Researcher: What surface does the binder cover on this Bacteroidota acyltransferase? Here are the sequences.

Target: MNIFDHKKISFIERIIRTIPVRFKIINIHIKSTLVSPIFIYNGGGVKIEKGVTIYPGSRIETHNGGTITIKENANIGQNFHIISCKLELCIERNCTISGNVFISNLDHNYKEIGKHILDQQNIISKTHIGENCFIGYGAVIQPGTILGNHCVVGSNAVLRGNFPDYCVIAGSPAKIIKRYSFDKKEWLKTDDKGNFIQI

Starting binder: RSFFSFSLKKGLKLAEALEKMSKDFINSLNYKQFRKFVKDRFGGGVSKKFIKLLYLQLYAMFNDDDDDDDFYVDVDDD

In silico complex, binder last:
């Protein structure tokens, strides 16, 4: 049990609490559960594949033709917040996302001096989560993040940029701290760029 | 109201009722029998669309194999 879940939600309760969400997101696979309450903006751009579970309190938004695809077997904790503008934001299959995670491909420009930030043009950057990732509680996946397959993101990490496959990533700003070595068949410490520490 | 005038409280009571029943009993009900079961417990506060979606999802979950992998429930205004 996740320590941030005060109550287990039974299988049947998850089904029942998904029904209201199906009125706002048409493309939810019949075997997936998105447990209300969930705030949804432009649910037509959202596709939820088989075996996905999203716990209550989430906020799911698409803007200006953006789309969100959550591929099969993702398990996503409470208070998830995901935003996609103009582009596809895809979470590949078999991801485990803990509670209070934020993922967005949308930024605000801030560089025009003397202009209100909300009046500055948005910045949209390709953002993607690879297969079989674990994303720790409270992590922030900032616009422009490309996370490779089988990565582990530490709690409260703040990610931006590209992270290769099989990384352990932590901190704010987040850095690679370990990678899987296929030569040695184990997870080994690395420098901030993912280079194995010299033997 | 649609979303939560059926409300979390009513949904939890329905979940509790269904959880006390066997999988085999629930599966023995066709849609018409299932709808009557739900309406008998909750009266007119439950929409036909809600009951239909609930029935479809329960039966997919309980009977399932590799049914159509791309099966998605279309929510229309019947």
């Amino acid at each position: 049990m996740n320590i941030f879940d005060h109550k287990k939600i039974s299988f049947i309760e998850r089904i029942i609490r998904t029904i209201p969400v199906r009125f706002k997101i048409i493309n939810i696979h019949i075997k997936s559960t998105l447990v209300s309450p969930i705030f949804i903006y432009n649910g037509g751009g959202v596709k939820i594949e088989k075996g996905v579970t999203i716990y209550p309190g989430s906020r799911i938004e698409t803007h200006n033709g953006g789309t969100i695809t959550i591929k099969e077997n993702a398990n996503i904790g409470q208070n998830f917040h995901i935003i996609s503008c103009k582009l596809e934001l895809c979470i590949e299959r078999n991801c485990t996302i803990s509670g209070n995670v934020f993922i967005s491909n949308l930024d605000h420009n801030y560089k025009e001096i003397g202009k209100h930030i909300l009046d500055q043009q948005n910045i949209i950057s390709k953002t993607h989560i690879g297969e079989n990732c674990f994303i720790g509680y409270g992590a922030v996946i900032q616009p422009g993040t490309i996370l490779g397959n089988h990565c582990v993101v530490g709690s409260n990490a703040v990610l931006r940029g590209n992270f290769p496959d099989y990384c352990v990533i932590a901190g704010s700003p987040a850095k690679i701290i370990k990678r899987y070595s296929f030569d040695k068949k184990e997870w080994l410490k690395t420098d901030d760029k993912g280079n194995f520490i010299q033997i | 109201r649609s979303f939560f005038s059926f409300s979390l409280k009513k949904g939890l009571k329905l979940a509790e009722a269904l959880e006390k029943m066997s999988k085999d009993f629930i599966n023995s009900l066709n849609y018409k029998q299932f709808r009557k079961f739900v309406k008998d417990r909750f009266g007119g506060g439950v929409s036909k669309k809600f009951i239909k979606l609930l029935y479809l999802q329960l039966y997919a979950m309980f009977n399932d194999d590799d049914d159509d992998d791309d099966f998605y429930v279309d929510v229309d205004d019947d």

Modeller: It covers a largely hydrophobic helical stretch of the target, from Phe11 to Phe23, and the loop around Ile30 and Lys31, using its first and fourth helices and an acidic tail. All structures and binding outcomes here are computed estimates, and none has been measured.

Researcher: The first trial changes binder Leu18 to Gly, Asp64 to Asn and Phe71 to Tyr. Leu18 rests on target Ile12, Asp64 forms a salt bridge with target Lys31, and Phe71 meets target Ile30 through packing and a backbone hydrogen bond.

Modeller: Predicted affinity hardly moves, so the start remains the parent sequence. Gly18 and Asn64 only graze their partners, and Tyr71 lies against target His29. Binder Glu19 also loses its hydrogen bond to target Ser10. These contacts seem dispensable here.

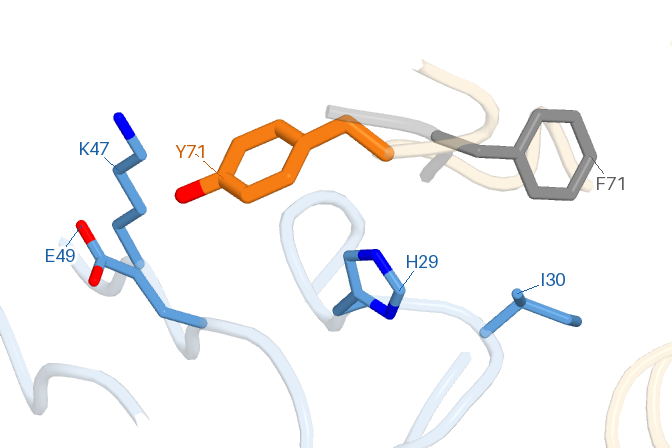
Phe71 to Tyr near target His29 and Ile30, with the old side chain gray, the new one orange and target residues blue. Dashes in these pictures mark polar contacts in a single prediction; the text counts only contacts that most of the models share.

Researcher: What about Phe3 to Tyr, Leu12 to Asn, Met61 to His and Phe71 to Ile? In that order, the old residues touch target Pro20; Glu13; Phe11, Ile15 and Lys31; and Ile30.

Modeller: The modelled interaction is about as strong, and the parent stays. Tyr3 and Asn12 make little contact, but His61 and Ile71 keep the old packing partners, which may explain the tolerance.

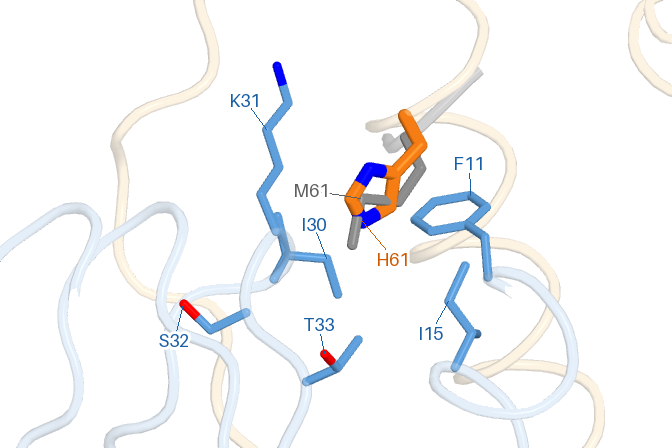
Met61 to His, with target Phe11, Ile15 and Lys31.

Researcher: Next come Phe3 to Ser and Gln57 to Met. Phe3 covers target Pro20. Gln57, in the fourth helix, lies against target Ile15 and Ile30 and hydrogen-bonds to Arg22 and the backbone of Ile30 and Ser32.

Modeller: Predicted affinity increases, and both mutations enter the parent sequence. Ser3 has no stable contact, while Met57 nestles among target Ile15, Thr18, Arg22 and Ile30. A flexible, nonpolar chain may suit this greasy site better than an amide, though neither mutation is tested alone.

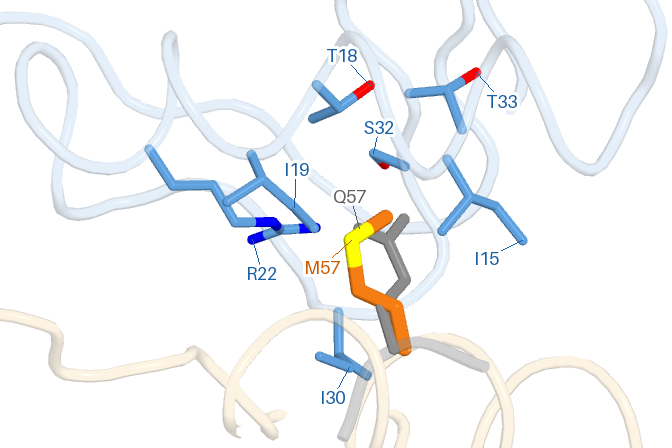
Gln57 to Met among target Ile15, Thr18, Arg22 and Ile30.

Researcher: And Leu12 to Tyr, Glu19 to Thr, Phe50 to Val and Phe71 to Asp? On the target, Leu12 touches Met1 and Glu13, Glu19 touches Ile12 and hydrogen-bonds to Ser10, Phe50 touches Ile19, and Phe71 touches Ile30.

Modeller: The modelled interaction gets weaker, so these are dropped. Tyr12 keeps only Met1, Thr19 scarcely reaches its partners, Asp71 loses contact, and the smaller Val50 still meets Ile19. Reduced hydrophobic cover could be responsible, but no single mutation can be blamed.

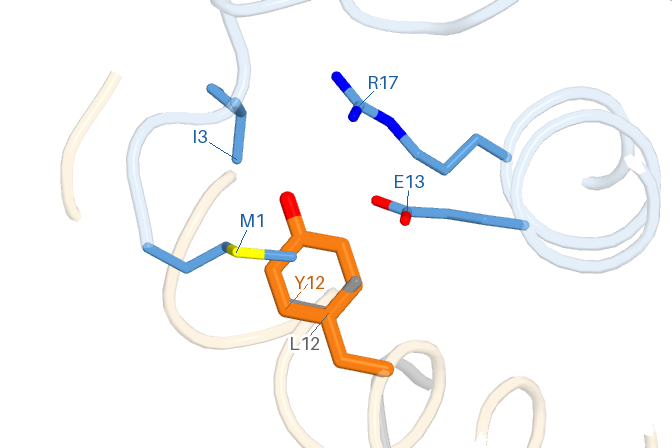
Leu12 to Tyr near target Met1 and Glu13.

Researcher: Now Leu53 to Phe and Leu56 to Phe, both in the fourth helix. Leu53 sits against target Ile19, Arg22 and Phe23, while Leu56 brushes Ile30.

Modeller: Predicted affinity decreases sharply, and the pair is discarded. No reliable binding arrangement emerges, so new contacts cannot be read. One or both rings may be too bulky for the helix to seat.

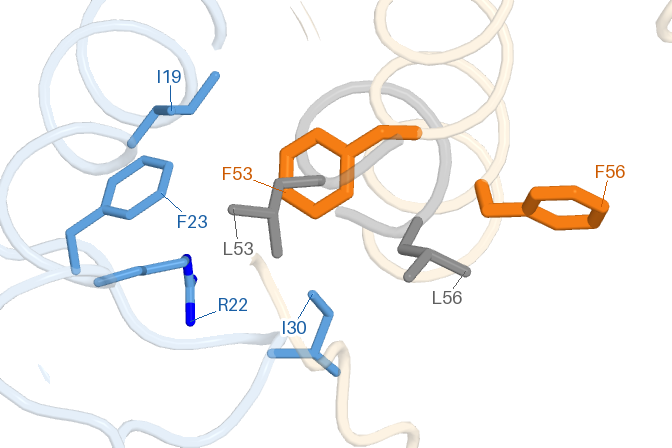
Leu53 to Phe and Leu56 to Phe, with target Ile19, Arg22, Phe23 and Ile30.

Researcher: What does Asp68 to Thr do alone? This tail residue packs and forms a salt bridge with target Lys31, and its backbone hydrogen-bonds to target His29.

Modeller: It leaves predicted affinity essentially unchanged and is not kept. Thr68 hydrogen-bonds to Lys31, perhaps compensating for an exposed salt bridge that was worth little.

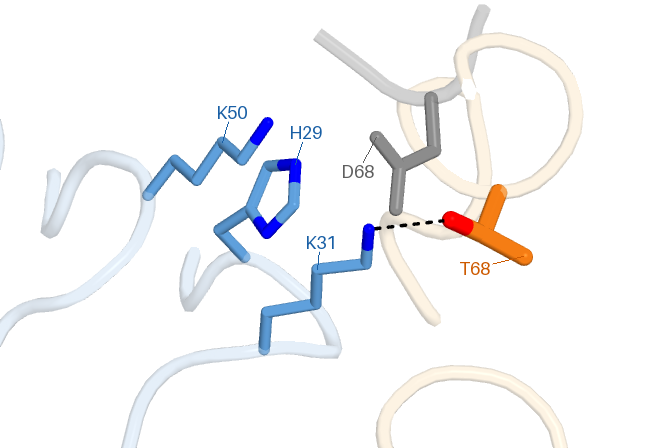
Asp68 to Thr beside target His29 and Lys31.

Researcher: Suppose Asp68 to Thr comes with Asp70 to Asn, where Asp70 only skims target His29?

Modeller: The modelled interaction holds level, and the parent stands. Both new residues merely brush the target loop, suggesting that neither negative charge matters much.

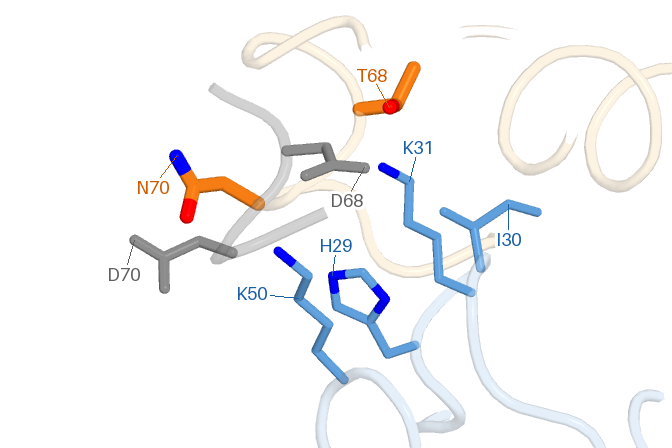
Asp68 to Thr and Asp70 to Asn near target His29, Ile30 and Lys31.

Researcher: Then there are Val46 to Ile, Met61 to Phe and Phe71 to Val. Val46 has no regular partner, Met61 contacts target Phe11, Ile15 and Lys31, and Phe71 contacts target Ile30.

Modeller: The modelled interaction gets stronger, making this the parent sequence. Phe61 keeps the methionine's partners and adds target Thr33, while Ile46 and Val71 make no lasting contact. The broad hydrophobic ring plausibly fills this site better, although its effect is not isolated.

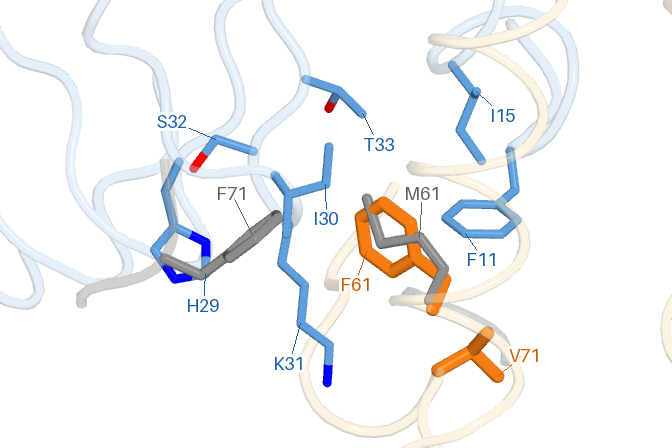
Met61 to Phe and Phe71 to Val, with target Phe11, Ile15, Ile30, Lys31 and Thr33.

Researcher: How about Leu12 to Val with Asp68 to Thr? Leu12 leans on target Glu13, and Asp68 now has no consistent contact.

Modeller: Predicted affinity stays much the same, so neither is adopted. Val12 only grazes Glu13, and Thr68 skims the target loop. Both positions look peripheral.

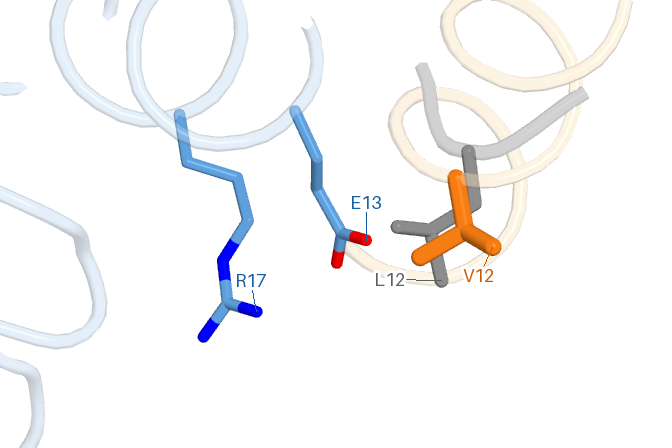
Leu12 to Val near target Glu13 and Arg17.

Researcher: Another trial combines Phe4 to Ile, Gly11 to Thr and Val73 to Ile. Phe4 rests on target Phe23, Gly11 just reaches target Ile16, and Val73 has no stable partner.

Modeller: There is no clear change in predicted affinity, and the parent is retained. Ile4 keeps Phe23, Thr11 meets target Ile16 and Arg17, and Ile73 meets target Ile30. The contacts don't explain why the added packing brings no gain.

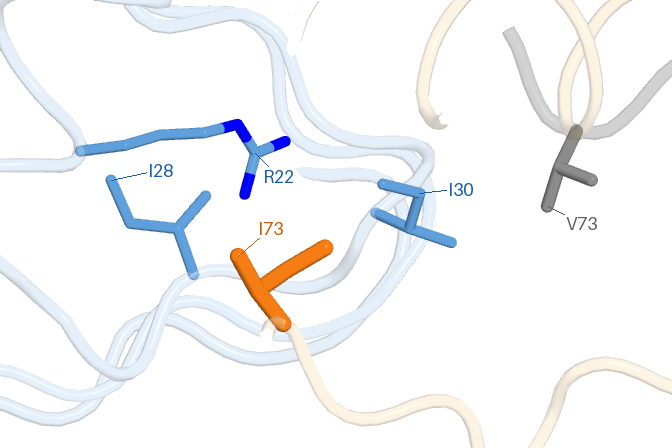
Val73 to Ile near target Arg22, Ile28 and Ile30, with the old binder overlaid on the new pose.

Researcher: What follows from Leu14 to Met and Leu54 to Tyr? They currently pack against target Ile16 and Ile19, respectively.

Modeller: The modelled interaction gets much weaker, so both are left behind. Met14 nearly loses Ile16, while Tyr54 spreads across target Ile12, Ile15, Ile16 and Ile19. Binder Ala15 and Leu18 lose their target contacts as others form. The large, polar-tipped ring may crowd this hydrophobic patch and displace the first helix, though Met14 could contribute.

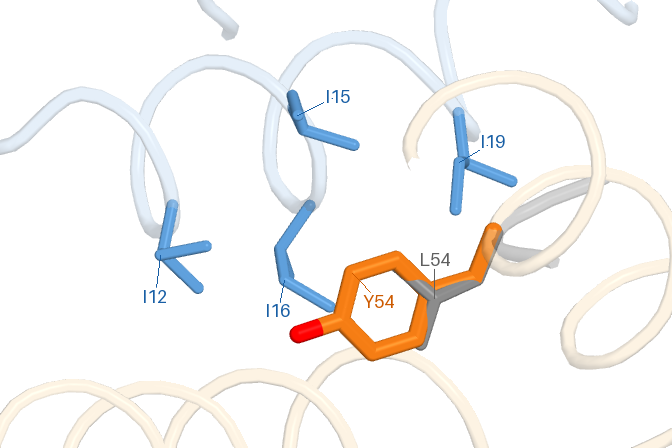
Leu54 to Tyr among target Ile12, Ile15, Ile16 and Ile19.

Researcher: And Leu8 to Asp with Leu53 to Ile? Leu8 touches target Arg17, and Leu53 touches target Ile19, Arg22 and Phe23.

Modeller: Predicted affinity is about the same, and the parent carries on. Asp8 makes no stable contact. Ile53 keeps Ile19 and Phe23, while binder Val75 picks up Arg22. A similarly sized aliphatic chain apparently serves at position 53.

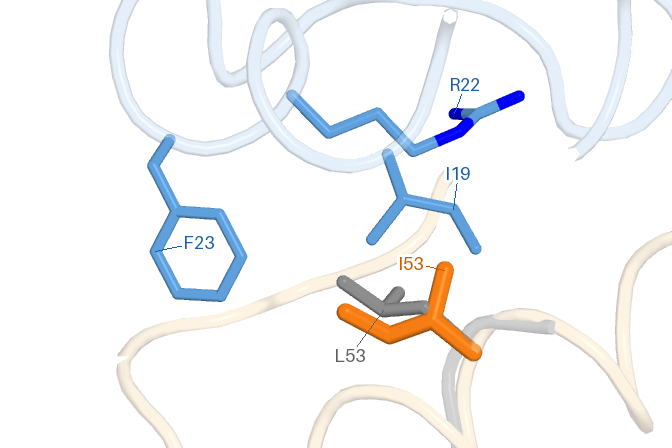
Leu53 to Ile against target Ile19, Arg22 and Phe23.

Researcher: Next are Ala17 to Ile, Asn27 to Leu, Asp68 to Thr and Val75 to Pro. None of the old residues consistently touches the target.

Modeller: Predicted affinity increases, and all are carried into the parent sequence. Only Pro75 even brushes the target, at Arg22, and binder Phe4 loses target Phe23. The contacts don't account for the gain, which might come from the binder's own shape or stability.

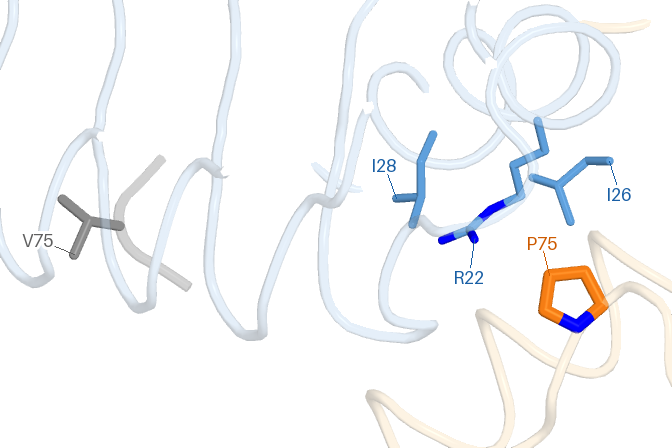
Val75 to Pro near target Arg22, Ile26 and Ile28, with the old binder overlaid on the new pose.

Researcher: What about Gly11 to Thr by itself? The glycine, in the first helix, makes only glancing contact with target Ile16.

Modeller: The modelled interaction gets stronger, and this becomes the parent sequence. Thr11 packs against target Glu13, Ile16 and Arg17. The pose shifts, bringing binder Phe6 onto target Ile16 and binder Phe50 onto target Pro20. Threonine probably fills space that glycine leaves empty. Its earlier appearance brought no gain, so the benefit seems to depend on the surrounding sequence.

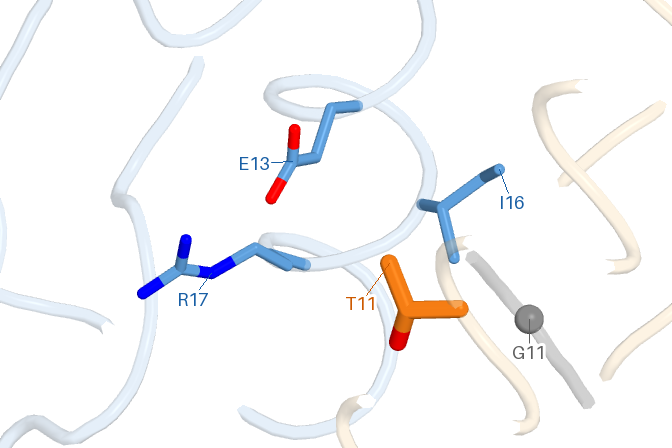
Gly11 to Thr beside target Glu13, Ile16 and Arg17.

Researcher: Consider Leu53 to Ala, Leu56 to Arg, Phe62 to Tyr and Asp64 to Gln. On the target, Leu53 contacts Ile19, Arg22 and Phe23, Leu56 contacts Ile30, Phe62 grazes Phe11 and Ile12, and Asp64 forms a salt bridge with Lys31.

Modeller: Predicted affinity shows no real change, so the parent stays. Ala53 keeps only Ile19, Arg56 skims Ile30 and Gln64 loses contact, while Tyr62 settles against Phe11. That packing may offset the losses, or the lost contacts may matter little.

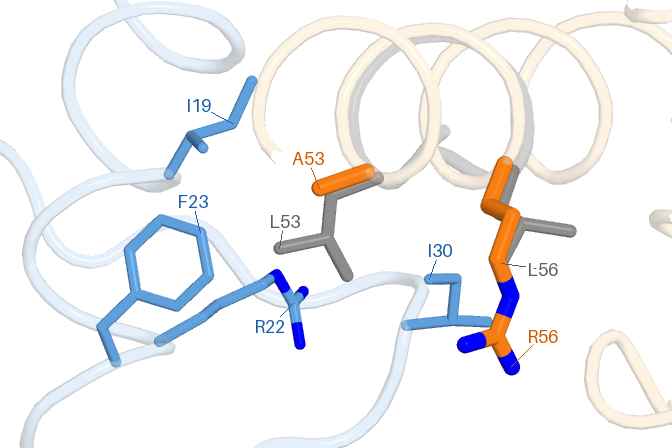
Leu53 to Ala and Leu56 to Arg, with target Ile19, Arg22, Phe23 and Ile30.

Researcher: Which design is best overall?

Modeller: The parent sequence produced by Gly11 to Thr alone. Its predicted affinity is far above the start's, with a confidently modelled interface.

Final binder: RSSFSFSLKKTLKLAEILEKMSKDFILSLNYKQFRKFVKDRFGGGISKKFIKLLYLMLYAFFNDDDDTDDVYVDPDDD

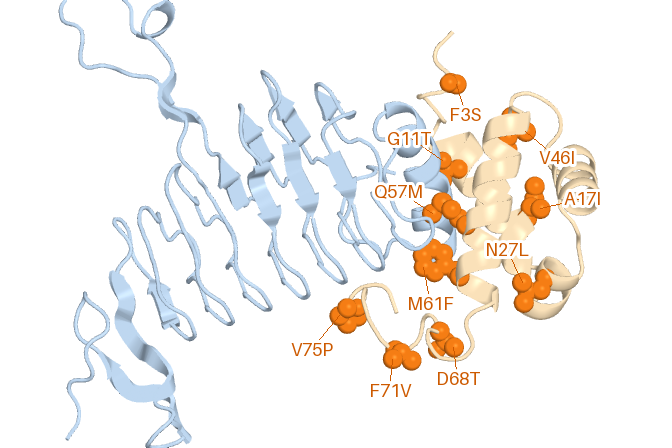
The whole final complex, with the target pale blue, the binder pale orange and side chains that differ from the start as orange spheres.

Researcher: So what does this target want from a binder?

Modeller: The predictions favor well-fitted hydrophobic packing. In the binder's fourth helix, that means flexible Met57 between target Ile15 and Ile30, aromatic Phe61 beside target Phe11, and nonpolar Phe50 and Leu54 over target Ile19. Position 53 takes leucine, isoleucine or alanine. In the first helix, compact Thr11 and aliphatic Leu14 cover target Ile16. Only Thr11's benefit is isolated, and only in one background.

The predictions weigh against phenylalanines at 53 and 56 together, against Tyr54 paired with Met14, and more tentatively against the combination that shrinks Phe50 and Glu19. The tail's salt bridges to target Lys31 appear optional, and extra contacts alone are no guarantee of a stronger modelled interaction.